Target, a helix-turn-helix protein from Hyphomicrobiales (residues unprefixed): MSNDNMRNREKKHPHPHPIAIRPQDLADRLGVTRRYVYHLLRHPDTTRRLPAPFKIGRATFWRADEVQEWFDRQAERRLSAWMPS

Starting antibody Fv (heavy chain H:, light chain L:, each numbered sequentially): VH: EVQLQESGPSLVKPSQTLSLTCSVTGDSLTAGRVSWIRKFPGNKLEYMGYIFLSGIIRYHPSLKSRISITRDTSKNQYYLQLNSVTTEDTATYYCARGYPLYWGQGTSVTVSS VL: DIVLTQSPATLSVTPGDSVSLSCRASQSAGGHLHWYQQKSHESPRLLIKYAKESVSGIPSRFSGSGSGTDFTLSINSVETEDFGMYFCQQDKSNPYTFGGGTKLEIK

Modelled complex:
């Protein structure tokens, strides 16, 4: 992929609903480093752990809806702690 | 205090569509995940499906061909439709919010001729 | 599907006894296992979240342990208000599933 293609992509609107997420895309969306994404993948607490990725060739992907679901589940834990029972 | 109230018909004929509404009131925060769960005669519970705050929906695979979960965020209401019901769909239907679940009161539905 | 098997199906005890209820998963649920109580004519009530985390408003005599495939709900010194049905529930993977329940009844 050429440098011109990378610059053109930087000026375009992001895809509103990508079906798959690459490791750097996930890091950007979470506001963390790519290294931290791999840390989340190995999180000792399984209820905090990022879902396992899959491969297409050598490329690593997550399904966008699995990542969103994972994030929603993390956010729900805070909501439960704040809601009166 | 957040409250959930299920509403809908108590009697539905076989082959018809069961339609239920979950009304969420109280707390200014969103309910998070909202789920539909049913309890059959004999105390067996089935998790029918759920909708996340983001709008992602998941269904029990055995129900996927005839279930629909939707919502109206402006009314803070969540809807269940179950098509082509049979007597085996007779159950108490619950909506539940958040995770872990906080359950509504439940509504009893009988499917009978 | 992760099948949850609860045992025993019925547990008859005298108030003051300490008891343990078992929930076994057919495949790992990790820590995605929750416990609910349902008394006659009531909706289920959350007792323990994420296998072992306490819930505000739930008496401390309820505790949970386990991870992966073997989970236990413990009730230290059962009180008369504790009789009813107990369900475990997993949300590790779709479909989310419940155990068949344990009925806690007075001897």
């Amino acid at each position: 992929m050429s440098n011109d293609n990378m610059r053109n992509r930087e000026k375009k609107h992001p895809h509103p609903h990508p079906i798959a997420i690459r490791p750097q895309d996930l890091a950007d969306r979470l506001g963390v480093t790519r290294r931290y994404v791999y840390h989340l993948l190995r999180h000792p607490d399984t209820t905090r752990r990022l879902p396992a990725p899959f491969k297409i060739g050598r490329a690593t992907f997550w399904r966008a809806d699995e990542v969103q679901e994972w994030f929603d589940r993390q956010a729900e834990r805070r909501l439960s702690a704040w809601m009166p029972s | 205090e957040v409250q959930l109230q299920e509403s809908g018909p108590s009697l539905v004929k076989p082959s018809q569509t069961l339609s239920l509404t979950c009304s969420v009131t109280g707390d200014s925060l969103t309910a998070g995940r909202v789920s539909w769960i049913r309890k059959f005669p004999g105390n067996k519970l089935e998790y029918m499906g759920y909708i996340f705050l983001s709008g992602i929906i998941r269904y029990h695979p055995s129900l996927k061909s005839r279930i629909s979960i939707t919502r109206d965020t402006s009314k803070n209401q969540y809807y269940l439709q179950l098509n082509s019901v049979t007597t085996e769909d007779t159950a108490t239907y619950y909506c539940a919010r958040g995770y872990p679940l906080y359950w509504g009161q439940g509504t009893s539905v009988t499917v009978s001729s | 599907d992760i099948v949850l098997t609860q045992s025993p199906a019925t547990l008859s005890v005298t108030p003051g006894d300490s008891v343990s209820l078992s929930c076994r998963a057919s495949q790992s649920a990790g820590g995605h296992l929750h416990w609910y109580q349902q008394k006659s004519h009531e909706s289920p009530r959350l007792l323990i979240k994420y296998a072992k985390e306490s819930v505000s408003g739930i008496p401390s005599r309820f505790s949970g342990s386990g991870s992966g495939t073997d989970f236990t709900l413990s009730i230290n010194s059962v009180e008369t208000e504790d009789f009813g049905m107990y369900f475990c529930q997993q949300d590790k993977s779709n479909p989310y599933t419940f155990g068949g329940g344990t009925k806690l009844e007075i001897k």

Every structure and every change in binding described here comes from prediction, not from measurement.

## Round 1: L:K92W

Q: What does L:K92W, in CDR-L3, do to the starting design, our first template?

A: It ranks worse. The lysine only grazes the target's R73, and the tryptophan variant cannot be placed reliably on the target. The bulky ring may be hard to accommodate, but there are no new contacts to confirm that. The template stays.

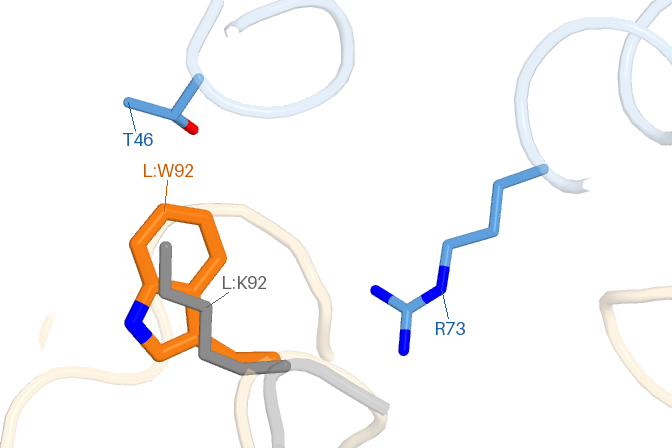
L:K92W near T46 and R73, with the old side chain in gray, the new one in orange and target residues in blue. Throughout, dashed lines are the polar contacts of just the one model drawn; the text follows the consensus of the predictions, so the two can differ.

## Round 2: L:D91T

Q: How does the neighbouring swap L:D91T fare?

A: It scores below the template and is dropped. L:D91 holds R73 through both a salt bridge and a backbone hydrogen bond. The variant yields no trustworthy pose, but a neutral threonine cannot form the salt bridge, which is the likely cost.

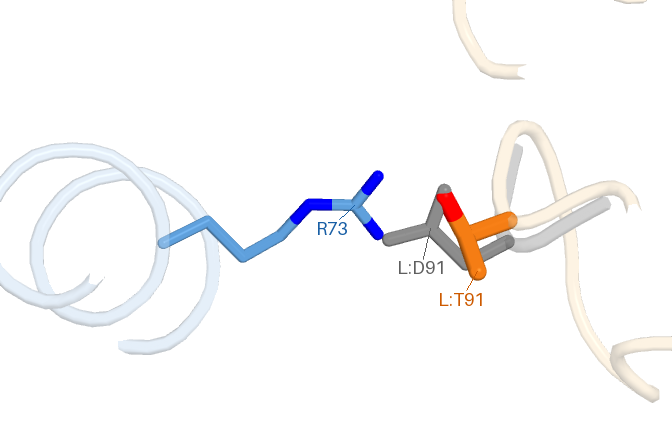
L:D91T beside the target's R73, with the variant laid onto the earlier design's pose.

## Round 3: H:V34L

Q: What comes of H:V34L, a slightly larger hydrophobic side chain in CDR-H1?

A: The modelled interface improves, and this becomes the template. Neither valine nor leucine keeps steady contact with the target. Elsewhere, H:F52 stops resting against E76, and H:Y99 loses a backbone hydrogen bond to S80. These contacts do not explain the gain, which may arise indirectly through the seating of the loop.

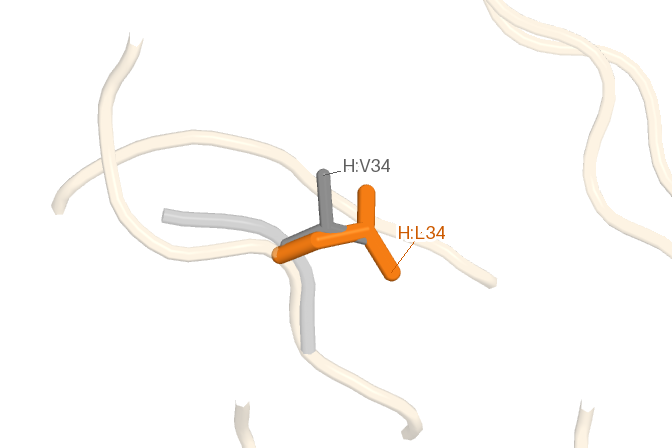
H:V34L, with no target residue near enough to draw.

## Round 4: H:Y99E/L:H32F

Q: What happens when H:Y99E/L:H32F changes CDR-H3 and CDR-L1 together?

A: The pair ranks better, and both swaps are carried forward. L:H32 lies against T47 and hydrogen-bonds to R73, whereas phenylalanine gives up that bond and spreads across T46, T47 and R73. H:Y99 leans on E76 and R77, but the glutamate finds no lasting partner. Contacts from H:L29 to W82 and from H:I56 to E69 also go. The broader nonpolar ring may suit the threonines' methyl groups, though neither swap can be credited alone.

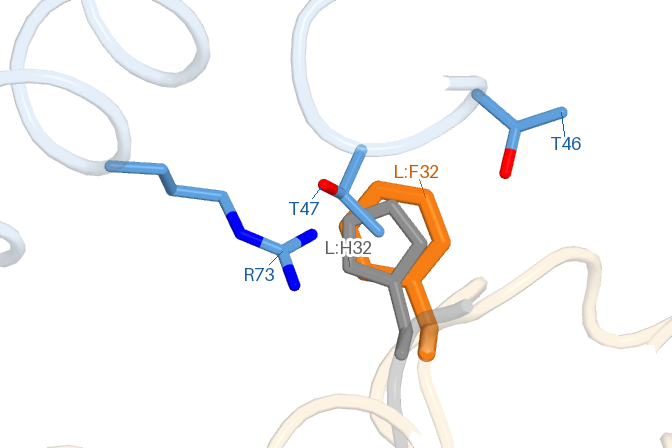
L:H32F with the target's T46, T47 and R73.

## Round 5: H:F52A

Q: What is the effect of H:F52A, which removes a ring from CDR-H2?

A: The variant scores level with the template, which is retained. Phenylalanine covers E69, D72 and R73, while alanine only brushes the first two. H:R33 loses its packing and salt bridge with E76, but H:Y50 gains packing and a hydrogen bond with E69, perhaps offsetting the losses.

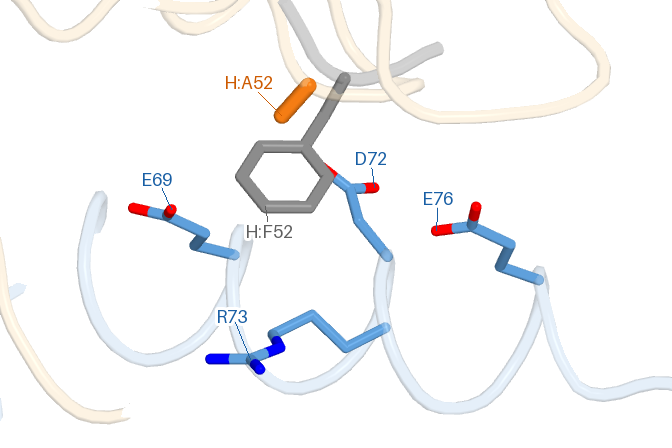
H:F52A with the target's E69, D72, R73 and E76.

## Round 6: L:K92Q

Q: Where does L:K92Q, in CDR-L3, rank?

A: About the same, so the template stands. Glutamine, like lysine, makes only glancing contact with R73. The positive charge seems dispensable here, which suggests that tryptophan's trouble lies in its size or shape.

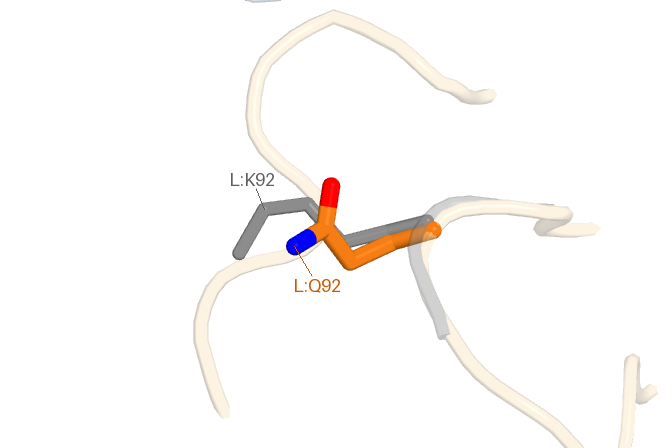
L:K92Q, with no target residue within drawing range.

## Round 7: H:I56L/L:G30N

Q: How does H:I56L/L:G30N compare with the template?

A: The modelled interface holds steady, and neither swap is kept. In CDR-H2, isoleucine sits against D65 and Q68, and leucine against D65 and E69. In CDR-L1, asparagine settles onto T46, which glycine hardly reaches. Together these modest packing changes bring no net benefit.

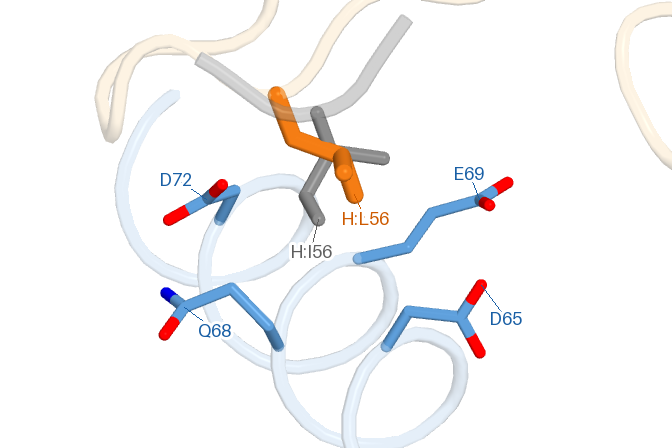
H:I56L with the target's D65, Q68, E69 and D72.

## Round 8: H:A31S

Q: What follows from adding a hydroxyl to CDR-H1 with H:A31S?

A: The ranking is essentially unchanged, and the template keeps its alanine. Neither residue has a steady contact with the target, so the hydroxyl apparently finds nothing there to bond with.

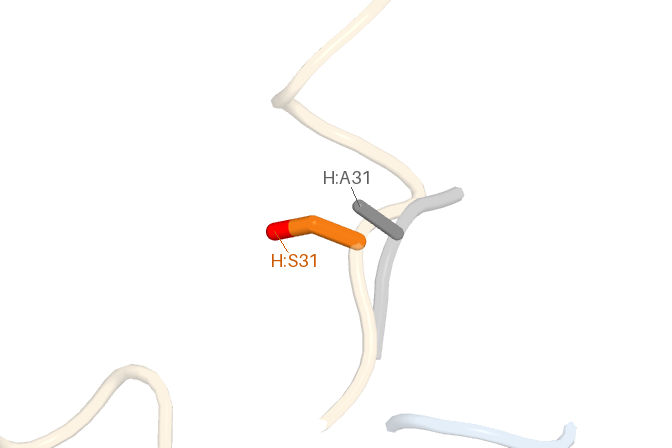
H:A31S, with no target residue close enough to show.

## Round 9: L:F32P

Q: How does the design respond to L:F32P in CDR-L1?

A: The modelled interface deteriorates, so phenylalanine stays. Its ring lies across T46, T47 and R73, whereas proline merely skims T47 and R73. L:Y96 gains a hydrogen bond to R73, but that apparently cannot make up for the lost packing. Proline may also constrain the loop's backbone.

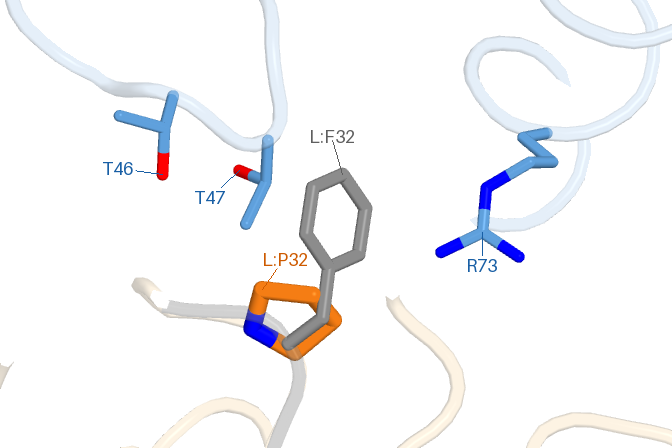
L:F32P with the target's T46, T47 and R73.

## Round 10: L:E53Q/L:Y96R

Q: What does L:E53Q/L:Y96R do, by making the light chain more positive?

A: It scores far below the template and is discarded. In CDR-L2, the salt bridge from L:E53 to R77 dwindles to a faint touch. In CDR-L3, tyrosine has little contact with E69 or R73, while arginine pairs with E69 but brings its charge close to R73.

H:E99 gains a salt bridge to R73 and H:Y50 a hydrogen bond to E69, while H:R33 loses its packing with E76. The broken R77 bridge and repulsion from R73 are both plausible causes, and this round cannot separate them.

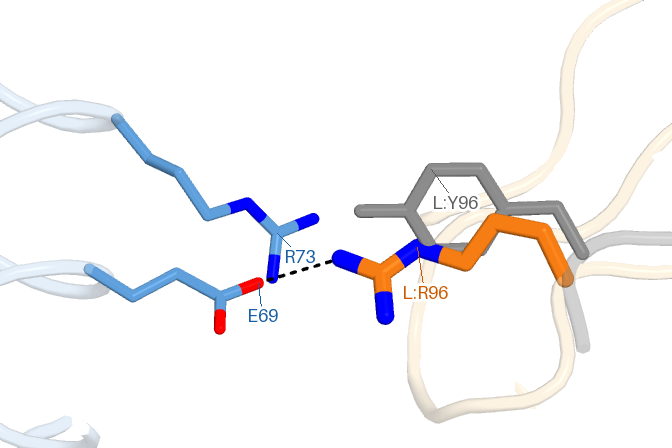
L:Y96R with the target's E69 and R73.

## Round 11: H:T30D/H:G32R

Q: How do two new charges in CDR-H1, H:T30D/H:G32R, work out?

A: The variant ranks worse and is set aside. Neither residue at H:30 engages the target steadily. At H:32, glycine scarcely meets E76, while arginine rests on it and hydrogen-bonds to its backbone. The added contacts leave the decline unexplained, although the loop may need glycine's flexibility.

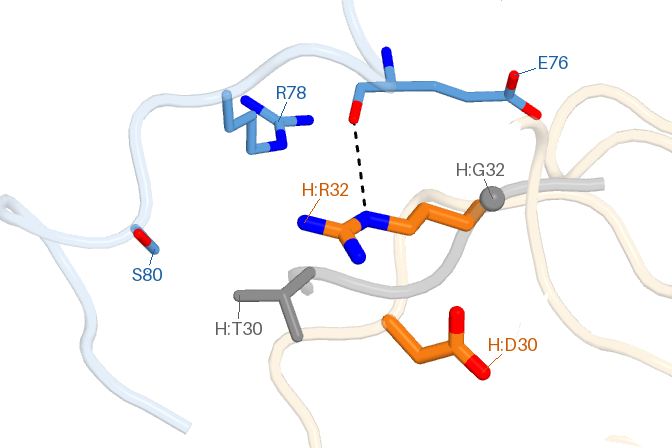
H:T30D/H:G32R with the target's E76, R78 and S80.

## Round 12: H:I57L/L:Y96E

Q: What is the result of H:I57L/L:Y96E, in CDR-H2 and CDR-L3?

A: It scores above the template and replaces it. Glutamate at L:96 turns tyrosine's marginal contact with R73 into a salt bridge, while H:57 has no steady target contact before or after. The pose shifts, and H:Y50 now lies against E69 and hydrogen-bonds to both E69 and R73. Packing is lost between H:R33 and E76 and between L:F32 and R73.

A second acid beside R73 is the likeliest explanation, and it fits the poor showing of the variant with arginine at L:96. An indirect contribution from H:I57L remains possible.

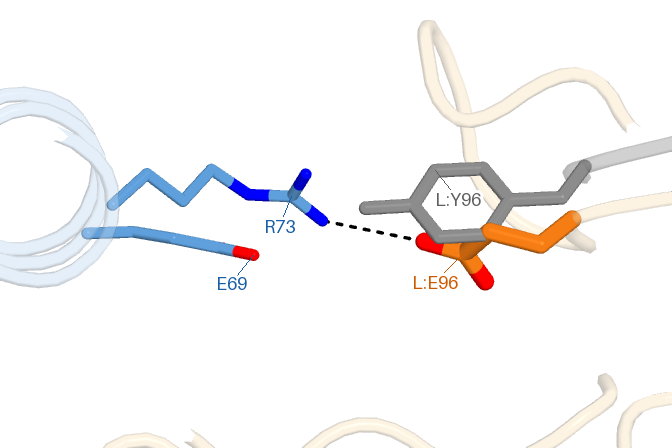
L:Y96E with the target's E69 and R73.

## Round 13: H:Y50Q

Q: What happens with H:Y50Q in CDR-H2?

A: The modelled interface deteriorates sharply, and tyrosine is retained. Glutamine keeps none of its contacts with E69 and R73. As the pose shifts, L:E96 loses its salt bridge to R73 and H:I56 leaves E69. In return, H:E99 pairs with R73, L:F32 regains its contact with R73, and H:S54 adds a backbone hydrogen bond to D72. These fall well short, suggesting that tyrosine's rigid ring and hydroxyl organize this region.

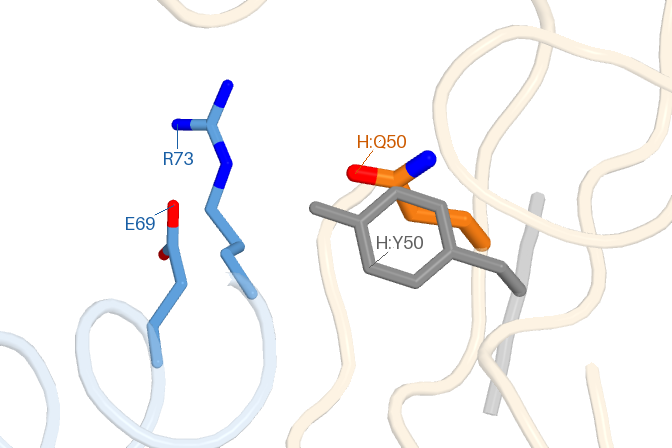
H:Y50Q with the target's E69 and R73.

## Round 14: H:G98N/H:L101E

Q: How does the CDR-H3 pair H:G98N/H:L101E fare?

A: It ranks worse, leaving the template in place. Glycine lightly touches E76 and L79, and asparagine only E76. H:L101 nestles against L79, a hydrophobic contact that glutamate abandons. The pose moves and framework residue L:K49 loses its hydrogen bond to S80. Meanwhile H:R58 packs against E69, and H:E99 trades a close like-charge approach to E76 for packing. Losing the leucine pairing may hurt, but either swap could be responsible.

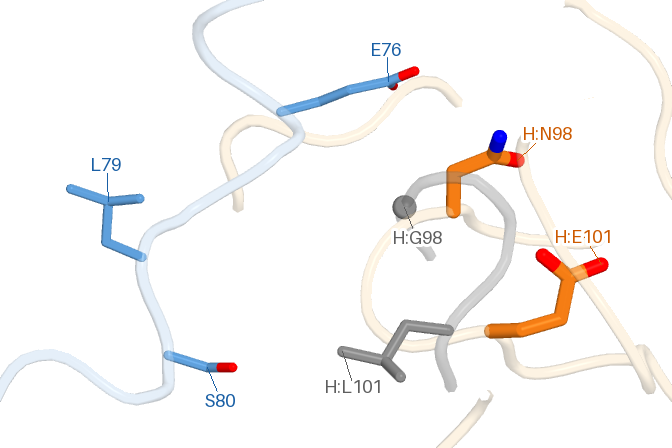
H:G98N/H:L101E with the target's E76, L79 and S80.

## Round 15: H:G98N/L:F32Y

Q: What comes of the combination H:G98N/L:F32Y?

A: It scores below the template and is not adopted. Asparagine presses against E76, which glycine only grazes. At L:32, tyrosine keeps the T47 contact and hydrogen-bonds to that residue's backbone, but lets go of T46. Packing on E69 passes from H:Y50 and H:I56 to H:R58, and H:E99 again settles against E76. With H:G98N present, the decline cannot be pinned on tyrosine.

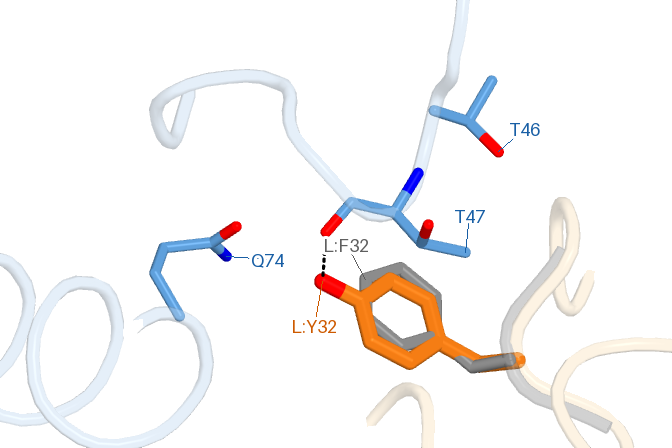
L:F32Y with the target's T46, T47 and Q74.

## Round 16: H:R58N

Q: What does H:R58N, in CDR-H2, change?

A: The variant ranks on a par with the template, which stays. Arginine's salt bridges to D65 and E69 give way to a hydrogen bond from asparagine to E69, and H:L101 picks up contact with S80. The bridges may be worth less than they appear, since pairing charges also means stripping water from them.

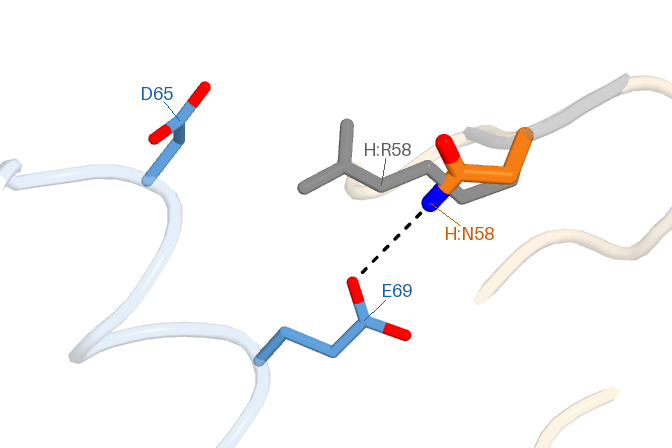
H:R58N with the target's D65 and E69.

## Round 17: H:G98N

Q: How does H:G98N do by itself?

A: The modelled interface deteriorates, and glycine stays. Its light contacts with E76 and L79 become firmer packing of asparagine on E76. The pose shifts, and H:E99 rests against E76 and R77, losing its like-charge approach to E76. A side chain at H:98 may disturb the loop's shape or fit. This swap could therefore account for the declines in rounds 14 and 15, leaving its partners' effects uncertain.

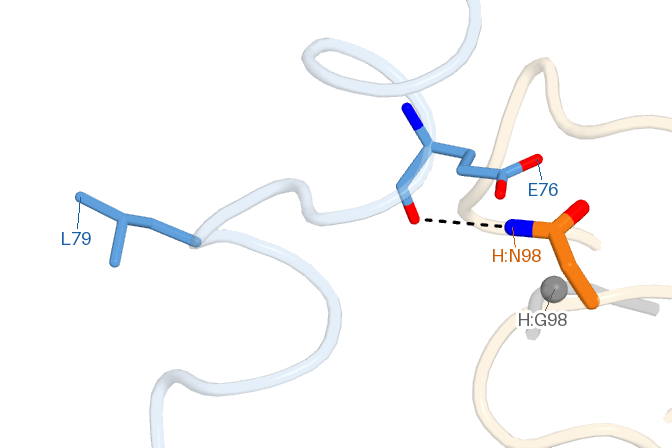
H:G98N with the target's E76 and L79.

## The final design

Q: Which design ranks best overall?

A: The template from round 12, which scores far above the start. It carries H:V34L/H:I57L/H:Y99E/L:H32F/L:Y96E, and its interface is predicted with moderate confidence.

Final sequence: VH: EVQLQESGPSLVKPSQTLSLTCSVTGDSLTAGRLSWIRKFPGNKLEYMGYIFLSGILRYHPSLKSRISITRDTSKNQYYLQLNSVTTEDTATYYCARGEPLYWGQGTSVTVSS VL: DIVLTQSPATLSVTPGDSVSLSCRASQSAGGFLHWYQQKSHESPRLLIKYAKESVSGIPSRFSGSGSGTDFTLSINSVETEDFGMYFCQQDKSNPETFGGGTKLEIK

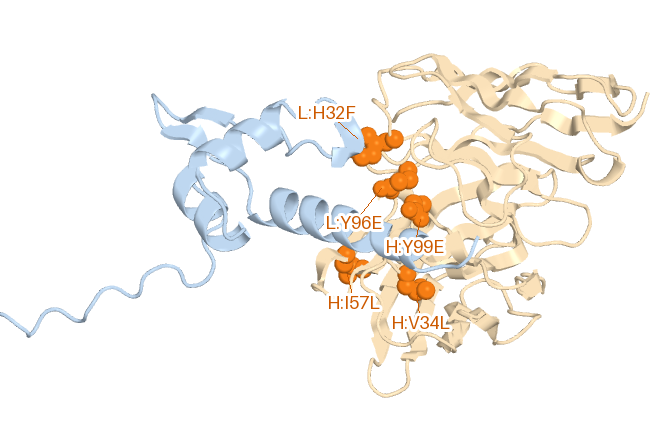
The final complex, with the target in pale blue, the binder in pale orange and side chains that differ from the start as orange spheres.

Q: What does this target want from a binder?

A: The predictions favor acids facing its arginines, with L:D91 and L:E96 at R73 and L:E53 at R77, though only L:D91 is tested alone. They strongly favor tyrosine over glutamine at H:50, where it links E69 and R73. They also favor phenylalanine at L:32 against T46 and T47, glycine at H:98 and, away from the target, leucine at H:34. H:R33 pairs with E76 and H:L101 covers L79, but their individual worth is untested. H:31, H:52 and H:58 tolerate the swaps tried.

The predictions argue against tryptophan at L:92, proline at L:32, asparagine at H:98 and the pair H:T30D/H:G32R. They especially disfavor making the light chain more positive opposite R73 and R77.